# Side-chain swaps in a minibinder against dynein light chain

The target was dynein light chain from Steinernema.

Target sequence: MKHLNIAQNSMQYDAGFEFATVHISSLPQPLLEEACNVASASMRNSDHELDVAIDLKRHFDEKHGGYWHCVVGRNFGSFVTHDDGNLCYFKVGKTSVLLFRTYTQLSHFLRCRPT

Starting binder sequence: MIIYEKDGITVERDEDGNSYLTIKVGDTEVEIFLPKGDRISVFTDNIYLVIVADDDDNVVRDDA

In silico complex, binder last:
């Protein structure tokens, strides 16, 4: 079954430096630039796509609060049902990055039930 | 066709070998399409998933 929900703020990709192409972003410009910079720096320091996802998620959790989630890969499509200014999708070289924030944790209530 | 379902993450695989990942957290739902032969890495809430859209056993690793 297909759901087509578009979180497209057709954004200025001037936030991408010469090494990043921004496809979709609802982040404030400083956060978008920071995401591109962290991703690029992580890719210079590691050959592993998972390390990029880890670096981005942890950096944003620590610095900006909320619960961040990161997907890294070469070719994937994405659709977002809800977006309240907390998502970007960009490409550095041949690597695509989806980074988004939510206000609750993934699976936290499903795994841990307070008594 | 569901090959993984845990903690708000669902992975479905169609007969052509494509994978459809859904991450649902609160009011946010992200749907990811992964063509056959590609790979994504997901890191969220200390959950690490590497999904390879292959026609063999899809390796879905959960590092909770």
């Amino acid at each position: 079954m297909k759901h087509l929900n578009i979180a497209q703020n057709s954004m200025q990709y001037d936030a991408g430096f010469e090494f990043a192409t921004v496809h979709i972003s609802s982040l404030p410009q400083p956060l978008l630039e920071e995401a591109c910079n962290v991703a690029s720096a992580s890719m210079r320091n590691s050959d592993h796509e998972l390390d990029v996802a880890i670096d981005l998620k942890r950096h944003f959790d620590e610095k900006h609060g909320g619960y961040w989630h990161c997907v890294v890969g070469r070719n994937f499509g994405s659709f977002v049902t809800h977006d309240d200014g907390n998502l970007c999708y960009f490409k550095v070289g041949k690597t695509s990055v989806l980074l988004f924030r939510t206000y609750t944790q993934l699976s936290h209530f499903l795994r841990c039930r307070p008594t | 066709m569901i090959i993984y379902e845990k903690d708000g993450i669902t992975v479905e695989r169609d007969e052509d070998g494509n994978s459809y990942l859904t991450i649902k957290v609160g009011d946010t739902e992200v749907e990811i399409f992964l063509p056959k032969g590609d790979r994504i890495s997901v890191f969220t809430d200390n959950i690490y998933l590497v999904i390879v859209a292959d026609d063999d056993d899809n390796v879905v690793r959960d590092d909770a």

The structures and binding effects described here, however plausible, were computed rather than measured.

## F43A/D45L

Binder Phe43, on strand 5, lay against target Ala53, Ile54, Lys57 and Arg58 and paired backbones with Cys70. Binder Asp45, in the following loop, formed a salt bridge with target Lys57 and touched Gln105 and Leu106. Predicted affinity after F43A/D45L stood above that of the starting design, and this mutant became the parent sequence.

Ala43 kept the old contacts except Arg58. Leu45 gave up the salt bridge but reached target Tyr67, His69 and Phe109, while binder Tyr48 and Val50 gained target Ile54 and Leu50, respectively. Broader nonpolar packing probably helped, though neither swap could be credited alone.

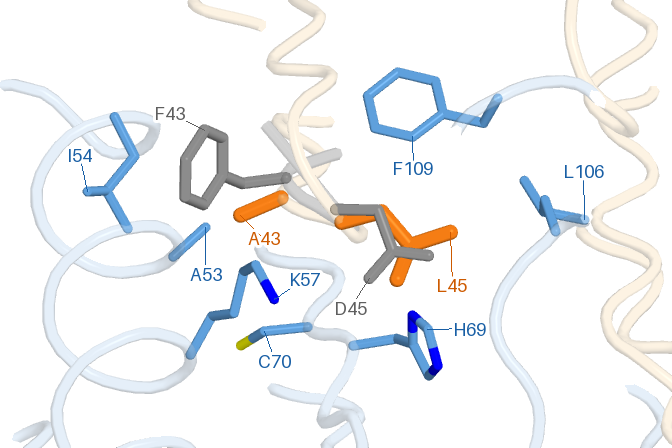
F43A/D45L near target Ile54, Lys57, His69 and Phe109, with old side chains gray, new ones orange and target residues blue. Here and below, any dashes link polar atoms that lie close in one sampled model; only those that persist from model to model count as bonds in the text.

## V42S/A43K

On strand 5, binder Val42 touched target Val71, and binder Ala43 faced target Ala53, Ile54 and Lys57. With V42S/A43K, predicted binding weakened sharply, and both swaps were dropped.

The mutant could not be placed reliably on the target. Serine may have removed useful nonpolar surface, or lysine may have brought a positive charge too near target Lys57.

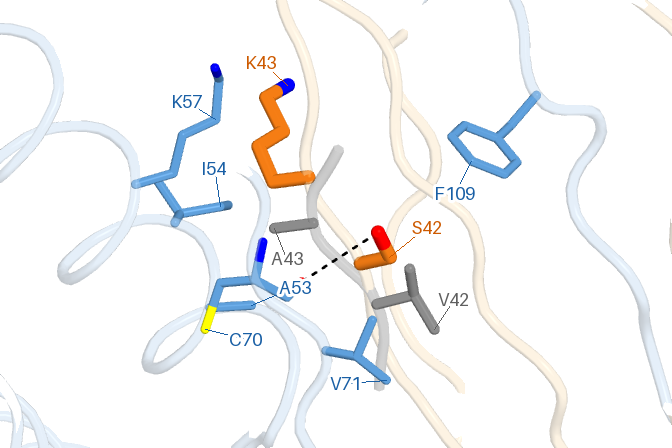
V42S/A43K with target Ala53, Ile54, Lys57 and Val71.

## F33Q/R61F

Binder Phe33, on strand 4, paired backbones with target Gly77, while binder Arg61, on strand 7, grazed target Leu50 and Ile54. Modelled binding after F33Q/R61F was about the same, so the parent sequence stayed.

Gln33 kept the backbone bond and rested against Gly77, and Phe61 only brushed Leu50. Backbone pairing does not require a particular side chain, which may explain the tolerance at position 33.

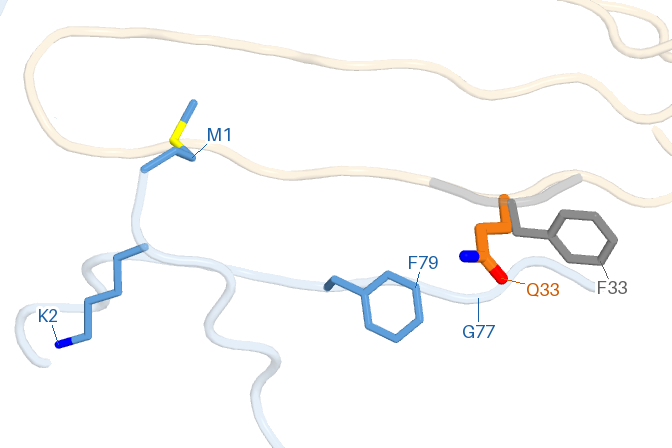
F33Q beside target Gly77 and Phe79.

## E29K

Binder Glu29, on strand 4, lay against target Thr81 and hydrogen-bonded to it through the backbone. Computed affinity after E29K stood about level with that of the parent sequence, and the swap was not kept.

Lys29 preserved the backbone pairing. Since even a reversal made little difference, charge here seemed unimportant.

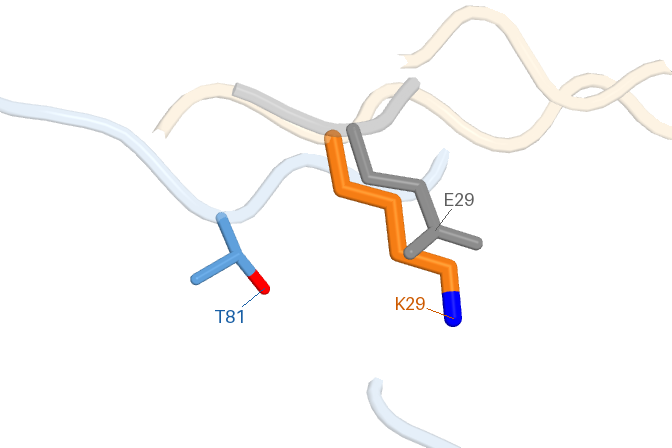
E29K beside target Thr81.

## V30A/D62V

Binder Val30, on strand 4, contacted target Val80 and Phe100, whereas binder Asp62, on strand 7, had no lasting partner on the target. With V30A/D62V, predicted binding improved, and both swaps entered the parent sequence.

Ala30 still reached Val80 and Phe100, and Val62 now met target Leu50. Replacing a carboxylate with a nonpolar group beside that leucine was a plausible benefit, although the smaller residue at position 30 could also have contributed.

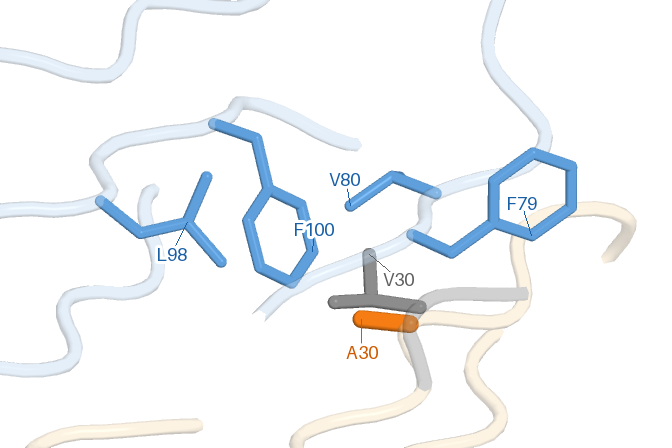
V30A among target Phe79, Val80, Leu98 and Phe100.

## I32L/D38P

Binder Ile32, on strand 4, sat against target Val71 and Phe76, and binder Asp38, on strand 5, hydrogen-bonded to target Asn75. Binding after I32L/D38P was predicted to be much weaker, and the mutant was discarded.

No dependable bound arrangement emerged. Proline lacks an amide hydrogen and restricts the backbone, so it may have distorted the strand as well as removing the bond to Asn75. Leucine's different branching may also have fitted poorly.

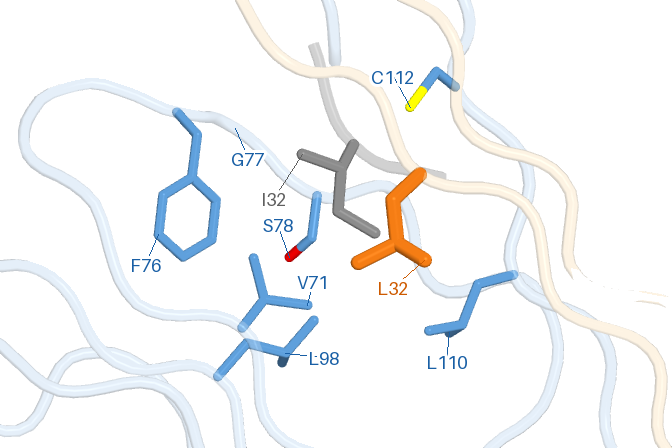
I32L near target Val71, Phe76 and Leu98.

## I23A/D27E

Binder Ile23, on strand 3, made no persistent target contact, and the binder's loop residue Asp27 skimmed target Thr81. Expected affinity after I23A/D27E stood below that of the parent sequence, which was retained.

Glu27 lay near the like charge of target Asp83. Binder Ala30 also lost target Val80 and Phe100, and binder Ile32 lost target Val71. Repulsion could have shifted strand 4, or shortening Ile23 could have removed its support within the binder.

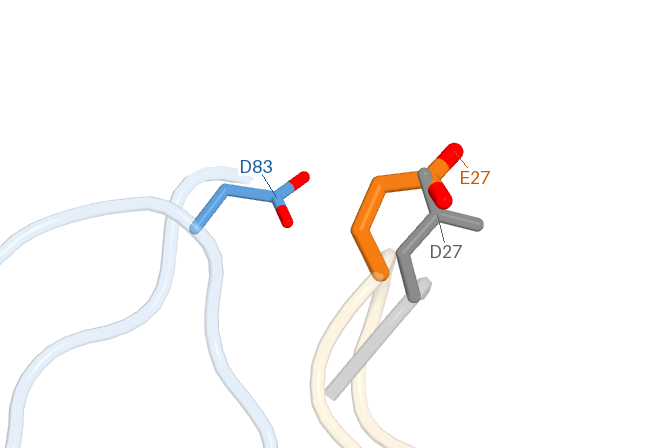
D27E beside target Asp83.

## I40L

Binder Ile40, on strand 5, rested on target Val71 and Phe76. With I40L, modelled binding weakened, so isoleucine stayed.

Leu40 touched the same residues, although binder Ala30 lost target Val80. The local contacts did not explain the decline. Isoleucine branches closer to the backbone and generally favors strands more than leucine does, so shape may have mattered.

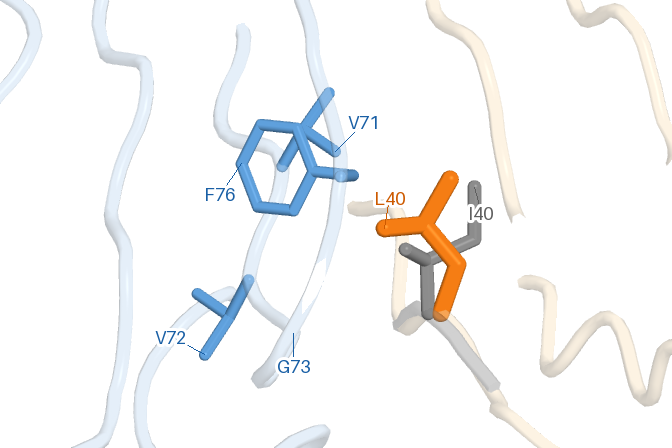
I40L with target Val71 and Phe76.

## G8Y/V25T

Binder Gly8, in a loop, lightly touched target Ser107, while binder Val25, on strand 3, contacted target His69, Thr102, Thr104 and Gln105. Computed binding after G8Y/V25T was essentially the same, and neither swap was carried forward.

Tyr8 found no stable partner, and Thr25 made only glancing contacts. Binder Thr44 lost target His69 but gained a backbone hydrogen bond to target Lys57, so losses and gains may have balanced.

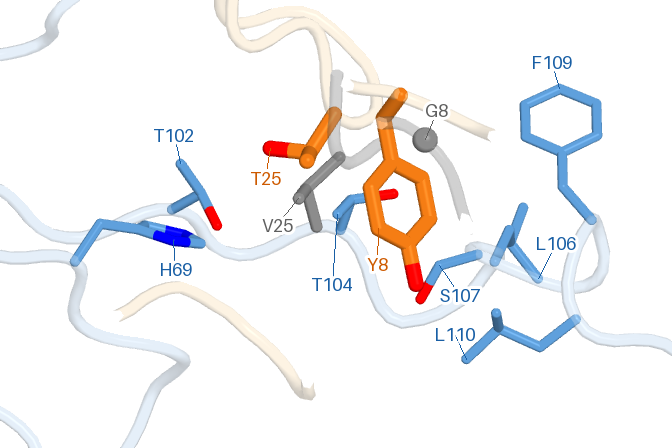
G8Y/V25T near target His69, Thr102, Thr104 and Ser107.

## V25H

This swap changed only binder Val25, the neighbor of target His69, Thr102, Thr104 and Gln105. Predicted affinity after V25H stood above that of the parent sequence, and histidine was adopted.

His25 lay against target Tyr67 and Thr102 and hydrogen-bonded to the latter. Binder Leu45 gained a backbone bond to target Lys57, while binder Thr28 lost target Phe100. Histidine probably suited this partly aromatic, partly polar patch because its ring could both pack and bond, whereas valine had no polar group and threonine had less reach.

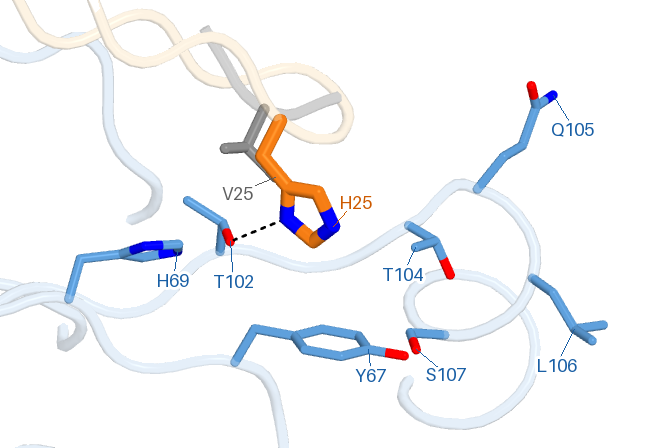
V25H among target Tyr67, His69 and Thr102.

## E29K/T44A

Binder Glu29 paired backbones with target Thr81, and binder Thr44, on strand 5, touched and hydrogen-bonded to target His69. With E29K/T44A, predicted binding held roughly steady, leaving the parent sequence unchanged.

Lys29 maintained the pairing. Ala44 still touched His69 without the hydrogen bond, and the backbone of binder Leu45 now bonded to that histidine. The threonine hydroxyl therefore appeared dispensable, perhaps because its neighbor compensated.

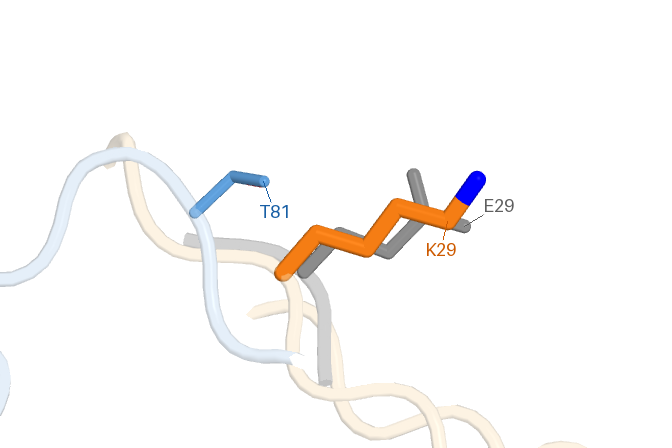
E29K next to target Thr81.

## H25V/Y48E

Binder His25 engaged target Tyr67 and Thr102. Binder Tyr48, on strand 6, covered target Leu50 and Ile54 and hydrogen-bonded to Arg58. Modelled binding after H25V/Y48E was weaker, and the mutant was set aside.

Val25 lost Tyr67 and the bond to Thr102, while Glu48 retained only Ile54 and formed no salt bridge with Arg58. Undoing V25H probably explained at least part of the decline, leaving the separate cost of Y48E uncertain.

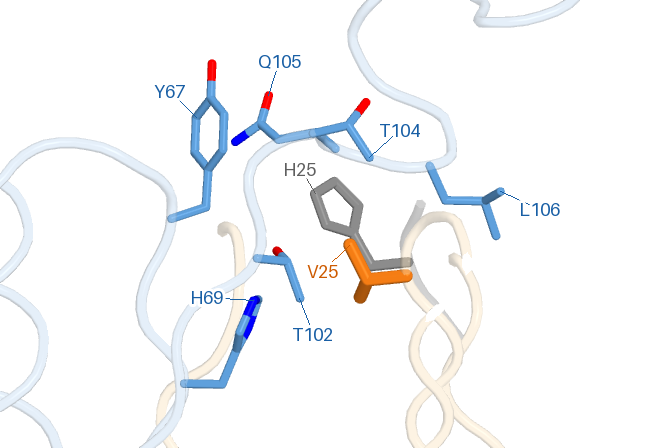
H25V with target Tyr67, His69, Thr102 and Gln105.

## D27N

The binder's loop residue Asp27 made faint contact with target Thr81, Tyr103 and His108. Computed affinity after D27N stood roughly level with that of the parent sequence, so aspartate remained.

Asn27 hydrogen-bonded to target Gln105. A bond at the edge of an interface competes with water, which may be why it brought no clear benefit.

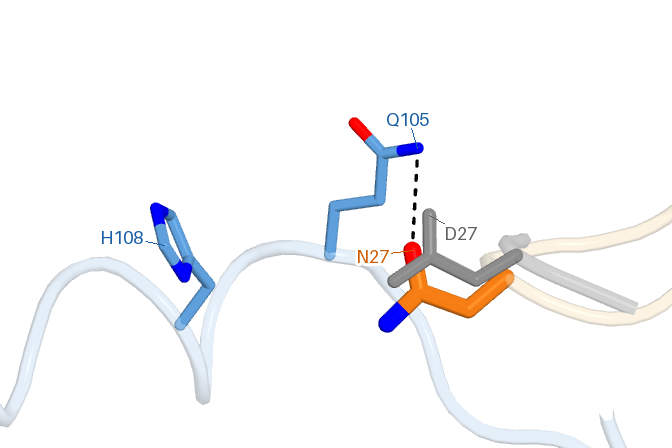
D27N near target Gln105 and His108.

## I23D/I40S

Binder Ile23 now grazed target His69 and Phe100, and binder Ile40 sat on target Val71 and Phe76. With I23D/I40S, expected binding weakened greatly, and both swaps were rejected.

The bound structure was too uncertain to assign contacts. Serine probably could not cover the nonpolar patch, and aspartate may have put a charge into the binder's core. Either could have been responsible.

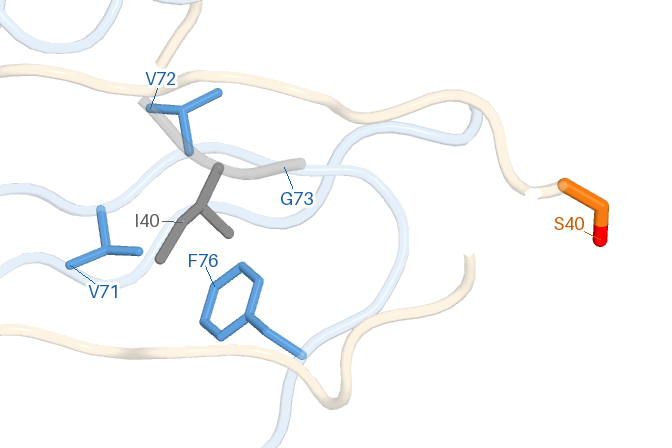
I40S laid onto the parent's pose, near target Val71 and Phe76.

## A30R/V42Y

Binder Ala30 faced target Val80 and Phe100, and binder Val42 met target Val71. Predicted binding after A30R/V42Y was far weaker, and the parent sequence stood.

This mutant had no trustworthy position on the target. Both swaps added bulk where small nonpolar residues had fitted, and arginine added charge, so crowding or a buried charge was a likely cause.

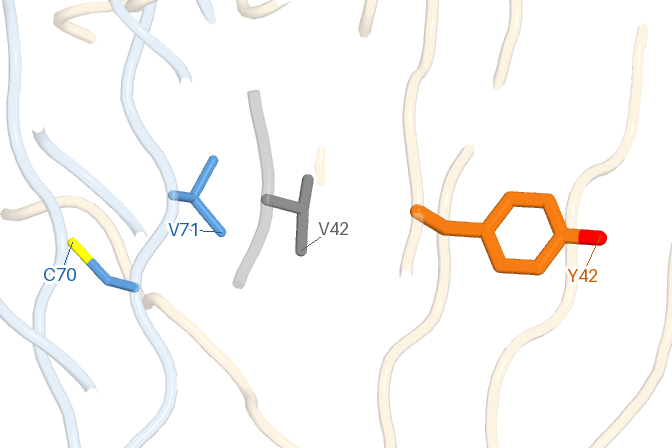
V42Y overlaid on the parent's pose, beside target Cys70 and Val71.

## F33M/L49A

Binder Phe33 paired backbones with target Gly77, and binder Leu49, on strand 6, just reached target Leu50. Modelled affinity after F33M/L49A stood below that of the parent sequence, and neither swap was kept.

Both contacts survived and binder Tyr48 gained target Lys57, so the interface offered no clear explanation. Because position 33 had tolerated glutamine, lost internal packing from Leu49 was a reasonable but untested guess.

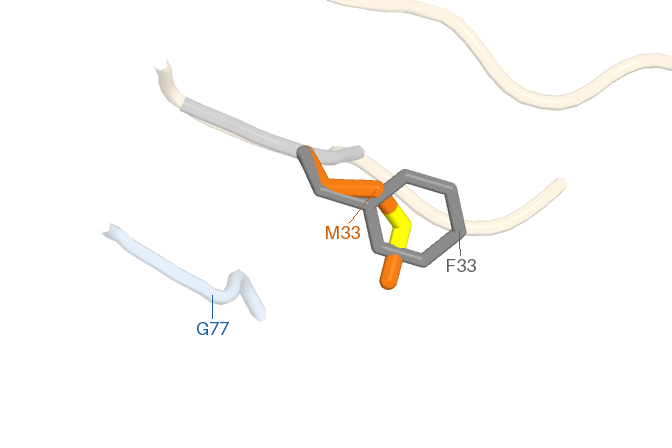
F33M beside target Gly77.

## V25H/V30A/F43A/D45L/D62V

The best design combined these swaps and was predicted to bind far better than the start, with a confidently modelled interface.

Final binder sequence: MIIYEKDGITVERDEDGNSYLTIKHGDTEAEIFLPKGDRISVATLNIYLVIVADDDDNVVRVDA

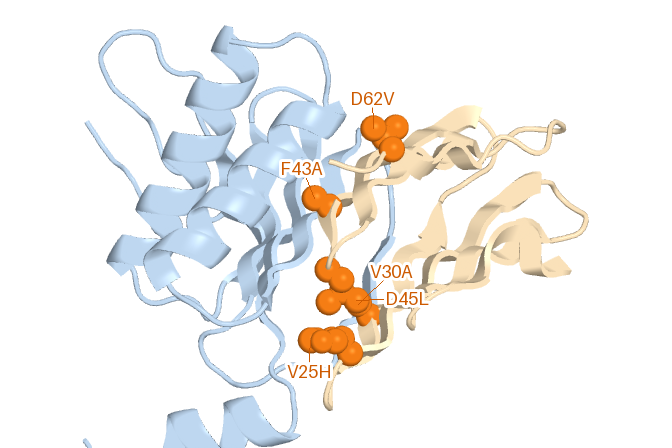
The final complex, with the target pale blue, the binder pale orange and the side chains changed from the start as orange spheres.

The predictions favored a binder whose strands paired with the target's backbone: binder positions 29, 31 and 33 with target Thr81, Phe79 and Gly77, and binder positions 41 and 43 with target Val72 and Cys70. Along those strands, they favored alanine at 30 and 43, with binder Ile32, Ile40 and Val42 over the target's Val71 and Phe76 patch.

Around that center, the preferred binder had His25 at target Tyr67 and Thr102, Leu45 at target Tyr67 and His69, and Tyr48, Val50 and Val62 around target Leu50. Charge at binder position 29 and hydrogen bonds from the side chains at 27 and 44 appeared to matter little.

The predictions argued against even leucine at binder position 40. Less certainly, because the swaps came in pairs, they disfavored bulky or charged residues at 30, 42 and 43, serine at 40 or 42, proline at 38, glutamate near target Asp83, and loss of the large nonpolar side chains at 23 and 49.